A surface that mixes exposed hydrocarbon with charged side chains sets a binder a double problem: it has to cover the greasy parts while leaving each charge a partner or access to water. That is the situation on this largely helical site of a Streptococcus Ltp family lipoprotein (the sequence may be a single domain), and the binder is a nanobody. Every structure and binding effect here comes from prediction, and none from measurement.

Target: MSKLGIYDQLTSDVEKYAAEDAQYAVDHLKANYKKAALKRAKSYYKIMHMSKQDIYDQLSNENGDKFTAEQAQYAIDHAKLDYKKSALEKAKSYKKTLDLSSDEIYEQLTSEHRAKFTTEEAQYTIDHLND

Starting nanobody: QVQLVESGGGLVQPGGSLRLSCAASGFTLSDYVMSWVRQAPGEGFEWVSSIIWRGRTQDGDSAKGRFTTSRDDAKNTLYLQMSNLQPEDTGVYYCATTSDPLDRGLFNSWGQGTQVTVSS

Backbone model:
């Protein structure tokens, strides 16, 4: 739940809290939103093998996780993930499941409209697909 | 601005056929992985099919042998040709973009949907 949703709940007539007390409670929960974004980023990486940019975009997407830009940035900065490894795992899945060629894998991995890996990360996968 | 508009739905008898269209604006369809997704009344979303940027398609179990996904790059339009429709195919059909051809649950953009009703 976002910071704004918590604030609205705490200031309702049902709760009968002073606004000052409600703001104090919201501020103490502030760090939890960044930690939640971090946990979600690690999940996207582990389960879906997503790129750094794709994780950021999914975390901050208004049709998705709806974290703020600051919270999404915090998550990718602190997750300490190896995106060469996730790119390689994606490439293996594309080859196995979709029978994509090396050129098709490279295009999928590097497209700003699709997987959004860096060219260095995509080249690593092409170099290591048959290891 | 990115926009997807589905059309071509309607009422059809069992065994019938429909062709759905998805007109895209604000982006080039062939640069993306495009999917058809449907939602039956009171149910979750079901992935129907996908077409990748090079024209290869993948079909879900419900679509195999009955539905064909295609696109017209000149018209920037995605199509779903449905045949041998059955009552269980009733639902709202959406076209959507994804980041990954193997991802059938994280959609970046999608339209308002078009209703398909199969009943006698």
């Amino acid at each position: 739940m976002s910071k704004l949703g918590i604030y609205d709940q705490l200031t309702s007539d049902v709760e009968k809290y002073a606004a000052e007390d409600a703001q104090y409670a919201v501020d103490h929960l502030k760090a939890n939103y960044k930690k939640a974004a971090l946990k979600r980023a690690k999940s996207y990486y582990k389960i879906m093998h997503m790129s750094k940019q794709d994780i950021y975009d999914q975390l901050s997407n208004e049709n998705g996780d709806k974290f703020t830009a600051e919270q999404a940035q915090y998550a990718i900065d602190h997750a300490k993930l190896d995106y060469k490894k996730s790119a390689l795992e994606k490439a293996k899945s594309y080859k196995k499941t979709l029978d994509l060629s090396s050129d098709e894998i490279y295009e999928q991995l590097t497209s700003e409209h699709r997987a959004k890996f860096t060219t260095e990360e995509a080249q690593y996968t092409i170099d290591h697909l048959n290891d | 601005q990115v926009q997807l508009v589905e059309s071509g739905g309607g009422l059809v008898q069992p065994g019938g056929s429909l062709r759905l269209s998805c007109a895209a604006s604000g982006f080039t369809l062939s640069d993306y992985v495009m999917s058809w997704v449907r939602q039956a009344p009171g149910e979750g979303f079901e992935w129907v099919s996908s077409i990748i940027w090079r024209g290869r398609t993948q079909d879900g179990d419900s679509a195999k042998g009955r539905f064909t996904t295609s696109r017209d790059d000149a018209k920037n339009t995605l199509y779903l040709q449905m045949s041998n429709l059955q009552p269980e195919d009733t639902g709202v059909y959406y076209c959507a973009t994804t980041s990954d051809p193997l991802d059938r649950g994280l959609f970046n953009s999608w339209g308002q949907g078009t209703q398909v009703t199969v009943s006698s």

Numbering runs sequentially along each chain, without an antibody scheme, and mutations are always in the nanobody. At the start, CDR1 sits against target H113 and R114, while CDR2 faces target L98 and the acidic pair E104 and E107. CDR3 lies across target Y94 and L98, reaching K90, D54 and M48 as well.

Trial 1, W53L+R56K, ranks better than the start and becomes the current lead. In CDR2, leucine gives up the tryptophan's hydrogen bond to target E107 and its contact with R114, but still packs against E104, E107 and Q108 and adds L100. K56 keeps the salt bridge to target E104 while losing the bond to the L98 backbone. A compact aliphatic group may suit this patch, though either mutation could be responsible.

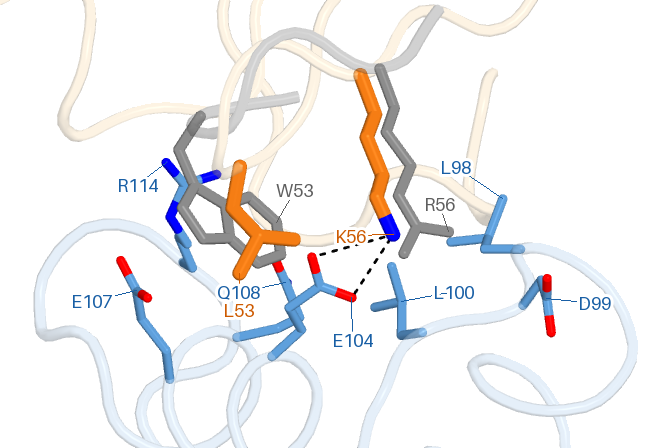
W53L+R56K near target L98, L100, E104 and E107, with old side chains gray, new ones orange and target residues blue. In every panel, a dashed line is a polar contact in that particular model; the text follows the consensus of the predictions, so the two can differ.

Trial 2, Y32W+D100I, ranks far worse, and no reliable binding mode emerges. In the lead, Y32 hydrogen-bonds to target H113, and D100 pairs with target K90 and hydrogen-bonds to Y94. Isoleucine can make neither of the aspartate's bonds, and tryptophan swaps a hydroxyl for bulk, so both are plausible culprits.

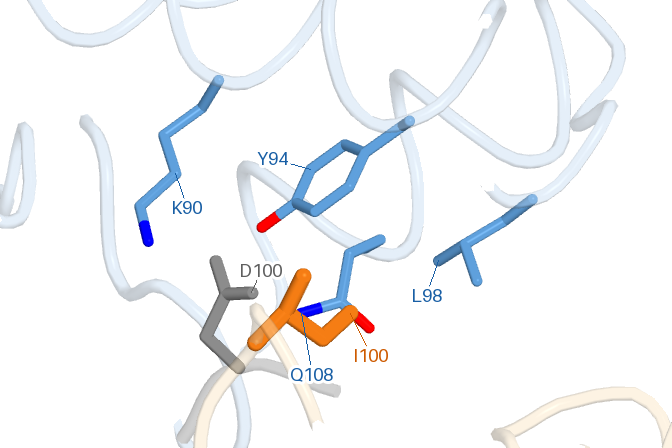
D100I, overlaid on the earlier pose, beside target K90 and Y94.

In trial 3, K56L+P101I+N108A is strongly disfavored by the calculation. K56 loses the charge that pairs with target E104, whereas N108 has only glancing contacts to lose. P101 rests on target Y94 and L98, and replacing its ring may also loosen CDR3. The variant's placement is too uncertain to tell.

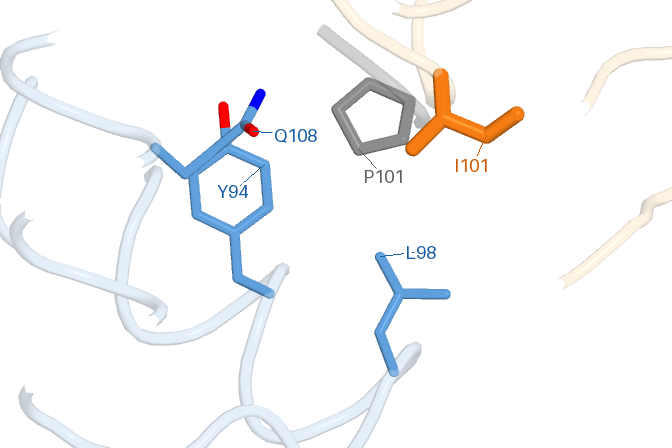
P101I with target Y94, L98 and Q108.

Trial 4 combines Y32W+L53Q+S99G and ranks much lower, without a dependable pose. Besides enlarging the ring at target H113, it puts a polar amide where leucine meets target L100. Glycine also removes the S99 hydroxyl that bonds to target D54, and its flexibility could unsettle the backbone bonds to Q108 and A115.

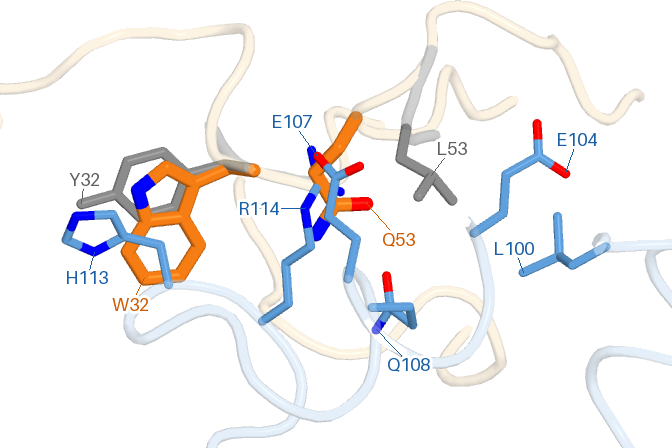
L53Q and Y32W, overlaid on the earlier pose, near target L100, E104 and H113.

Y32N+P101R+F107Y, trial 5, also ranks far worse and cannot be placed with confidence. Asparagine lacks the ring that lies against target H113, and arginine brings a charge to proline's nonpolar seat on target Y94 and L98. F107 has no persistent target contact, making it the least obvious suspect.

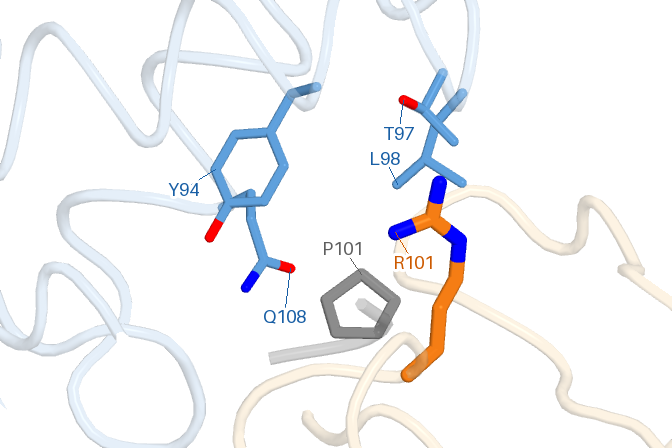
P101R, overlaid on the earlier pose, by target Y94, T97 and L98.

Trial 6, L53P+L106P, ranks much worse, with no trustworthy complex. These leucines cover the target's L100 region and M48, respectively. Proline has less reach and restricts the backbone, so it probably reshapes one or both loops.

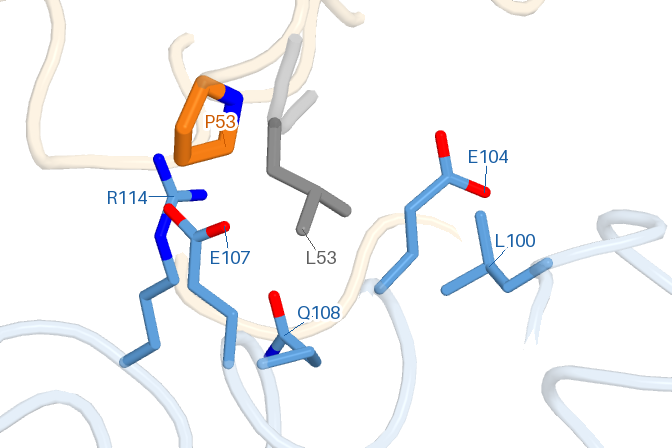
L53P, overlaid on the earlier pose, facing target L100, E104 and E107.

Trial 7, S30R+V33I+Q58V, is favored by the calculation and takes over as the current lead. In CDR1, V33 only grazes target R114, whereas the longer isoleucine packs against it. Position 30 keeps its backbone bond to that arginine, and V58 touches target L98 as the glutamine did. The added packing is a reasonable, unproven explanation, and the gain comes despite nanobody D103 losing a salt bridge to target K90.

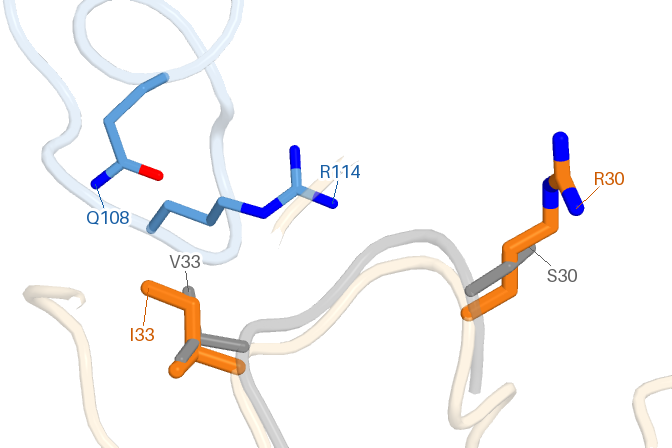
V33I and S30R around target Q108 and R114.

With D100G+D103Y, trial 8 ranks far lower and yields no convincing pose. Nanobody D103 merely brushes target M48, but D100 supplies the salt bridge to target K90 and the hydrogen bond to Y94. Losing that carboxylate is a feature shared with trial 2, which suggests that it matters.

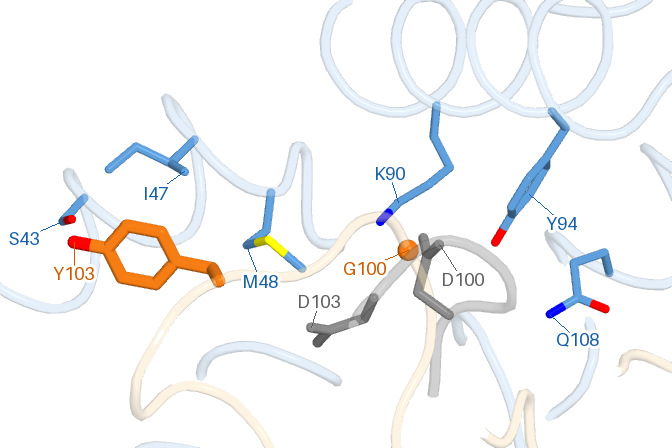
D100G and D103Y among target M48, K90 and Y94.

Trial 9, Y32F+L53Y+L106R, ranks worse. F32 still lies on target H113 but cannot hydrogen-bond to it. Y53 trades packing on target E107 and Q108 for R114, and its neighbor R54 loses the salt bridge to target E107. R106 leaves target M48 for M50, a salt bridge with D54 and a hydrogen bond with Q58. Those new bonds apparently cannot offset the losses.

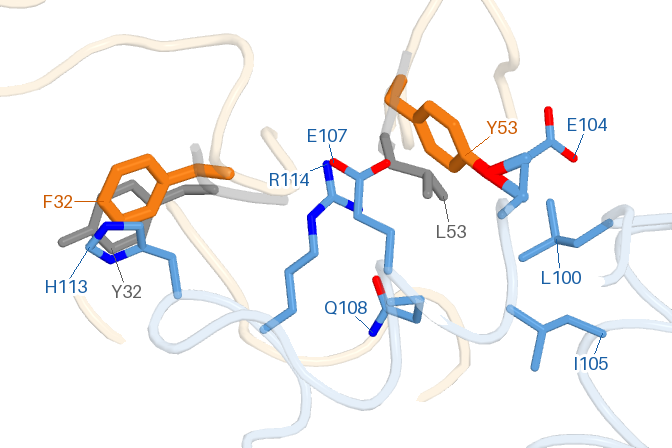
L53Y and Y32F near target E104, E107, H113 and R114.

The calculation heavily disfavors trial 10, R54W+L102Y, and finds no secure placement. Tryptophan cannot replace the salt bridge from R54 to target E107. L102 nestles against target S93, Y94, T97 and L98, where a longer, flat tyrosine may fit poorly.

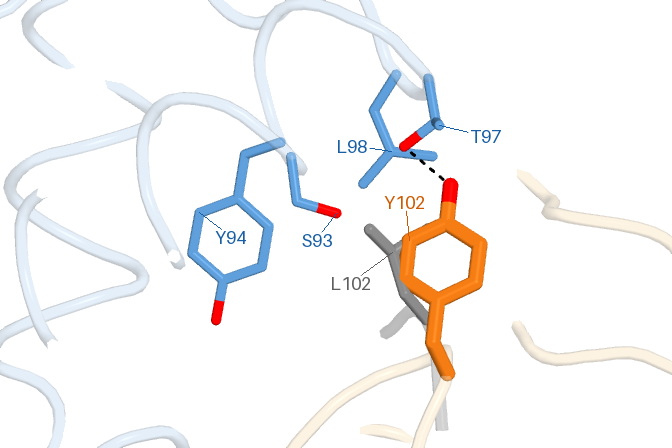
L102Y against target S93, Y94, T97 and L98.

Trial 11, D31R+I33V, ranks lower than the current lead. R31 packs on target H113 as aspartate did, though a positive charge near target R114 may be unwelcome. Returning to valine reduces the packing on R114 to a graze, consistent with isoleucine having helped in trial 7.

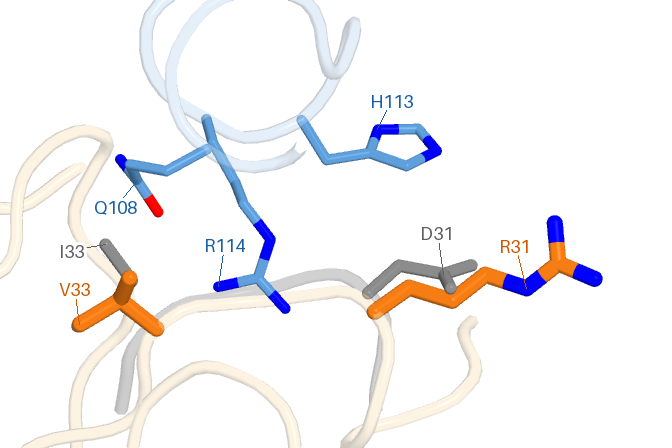
D31R and I33V beside target H113 and R114.

In trial 12, R30Y+Y32Q+D103R ranks worse. The backbone bond from position 30 to target R114 survives, as it can with different side chains, and R103 gains a salt bridge to target D54. Q32, however, hardly reaches target H113. Losing the tyrosine's packing and hydrogen bond seems the likeliest cost.

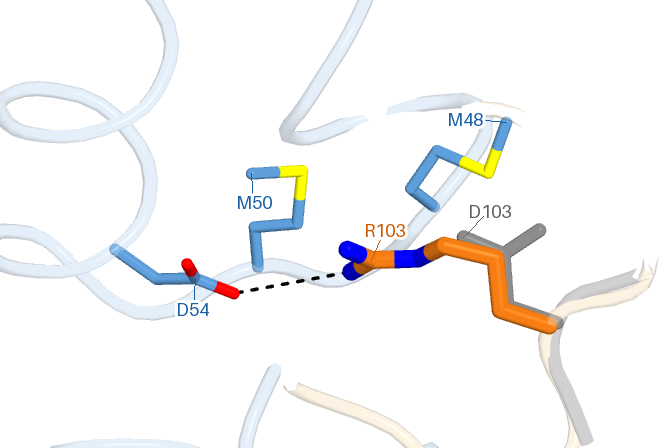
D103R near target M48, M50 and D54.

Trial 13, K56R+F107Y, ranks higher and is carried forward as the current lead. The restored arginine exchanges lysine's salt bridge to target E104 for packing on L98 and a hydrogen bond to its backbone, while nanobody V58 leaves that leucine. S99 gains a bond to the backbone of target R114. Y107 makes no lasting target contact, so any contribution is presumably indirect. The result hints that W53L was the useful half of trial 1.

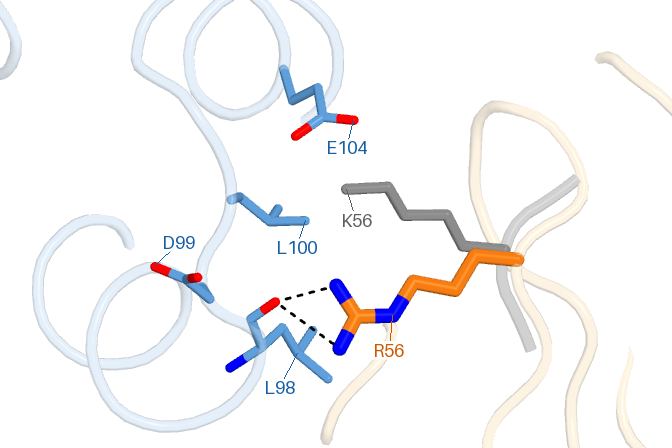
K56R with target L98, D99, L100 and E104.

Trial 14, I33V+P101I+L102P, ranks far worse, and the nanobody shifts on the target. P102 loses all of leucine's steady contacts, I101 keeps target Y94 but loses L98 and Q108, and V33 slips off target R114. S99 also loses its bonds to target Q108 and R114, suggesting that positions 101 and 102 help hold the rest of CDR3 in place.

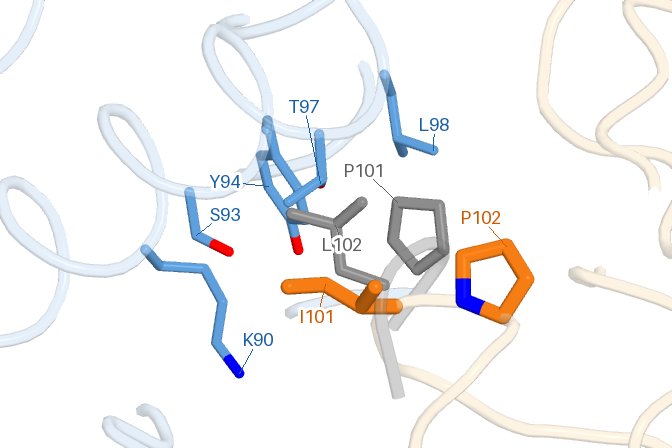
P101I and L102P near target S93, Y94, T97 and L98, with the old binder overlaid on the new pose.

L102V+N108D is disfavored in trial 15. Valine retains target Y94, T97 and L98 but falls short of S93, so leucine's extra length may count. D108 remains peripheral, skimming target Q58, and S99 loses its bond to the target R114 backbone.

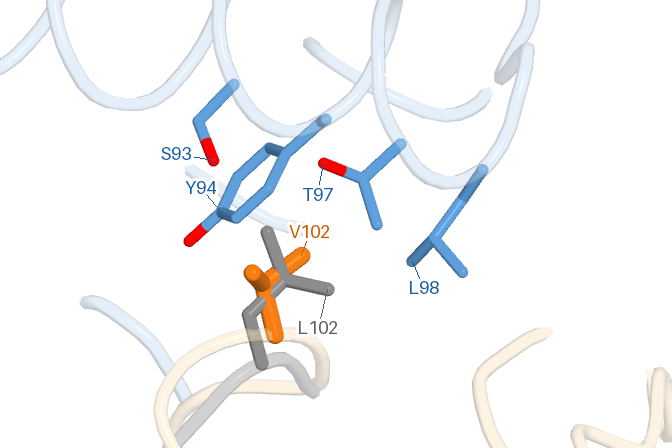
L102V beside target S93, Y94, T97 and L98.

Trial 16, L53R+L106E, ranks much lower and has no reliable pose. Arginine might look complementary to target E104 and E107, but L53 packs against them and against L100. Glutamate, meanwhile, replaces a leucine lying on target M48, M50 and Q58, with the acidic D54 nearby. Charging these packing positions probably carries a desolvation cost.

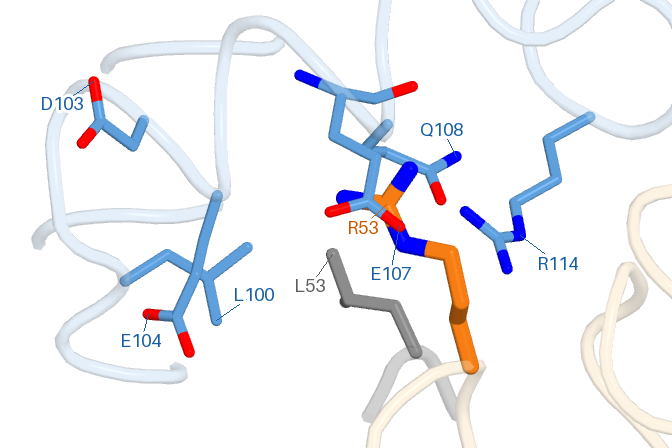
L53R, overlaid on the earlier pose, near target L100, E104 and E107.

Trial 17, S99F+D100Y, ranks far worse, again with no credible placement. Two aromatic rings replace the hydroxyl that bonds to target D54 and the carboxylate that pairs with target K90. Crowding and lost polar partners could both contribute.

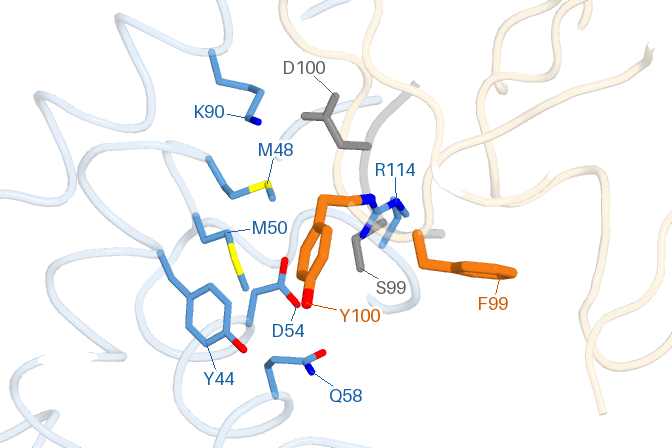
D100Y and S99F, with target D54, Q58, K90 and R114.

The best design overall is that of trial 13, which carries S30R+V33I+W53L+Q58V+F107Y relative to the start. It ranks far better than the starting nanobody, although its predicted interface is only moderately confident.

Final nanobody: QVQLVESGGGLVQPGGSLRLSCAASGFTLRDYIMSWVRQAPGEGFEWVSSIILRGRTVDGDSAKGRFTTSRDDAKNTLYLQMSNLQPEDTGVYYCATTSDPLDRGLYNSWGQGTQVTVSS

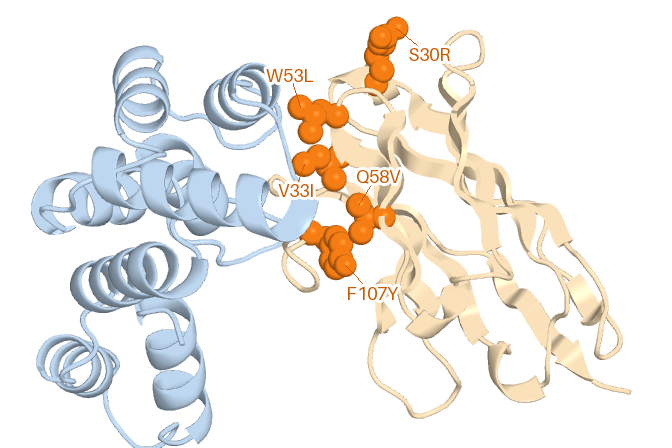
The whole final complex, with the target pale blue, the nanobody pale orange and side chains that differ from the start as orange spheres.

So what does this target want? Every trial changes several residues, so preferences at single positions are inferences. In CDR3, the predictions favor keeping a small hydroxyl at 99 for target D54 and a carboxylate at 100 for target K90 and Y94. Next come proline at 101 and leucine at 102 to cover target Y94 and L98, and leucine at 106 for the target's methionines.

In CDR1, they favor tyrosine at 32, offering target H113 both a ring and a hydroxyl, and isoleucine at 33 against target R114. In CDR2, they favor leucine at 53 beside target L100, with arginines at 54 for target E107 and at 56 for target L98.

The calculation disfavors variants that strip the polar groups from 99 and 100, replace Y32 or P101, put proline in place of the interface leucines, or add charge at 53 and 106. A new salt bridge is no guarantee of better predicted binding when it arrives with lost packing or hydrogen bonds.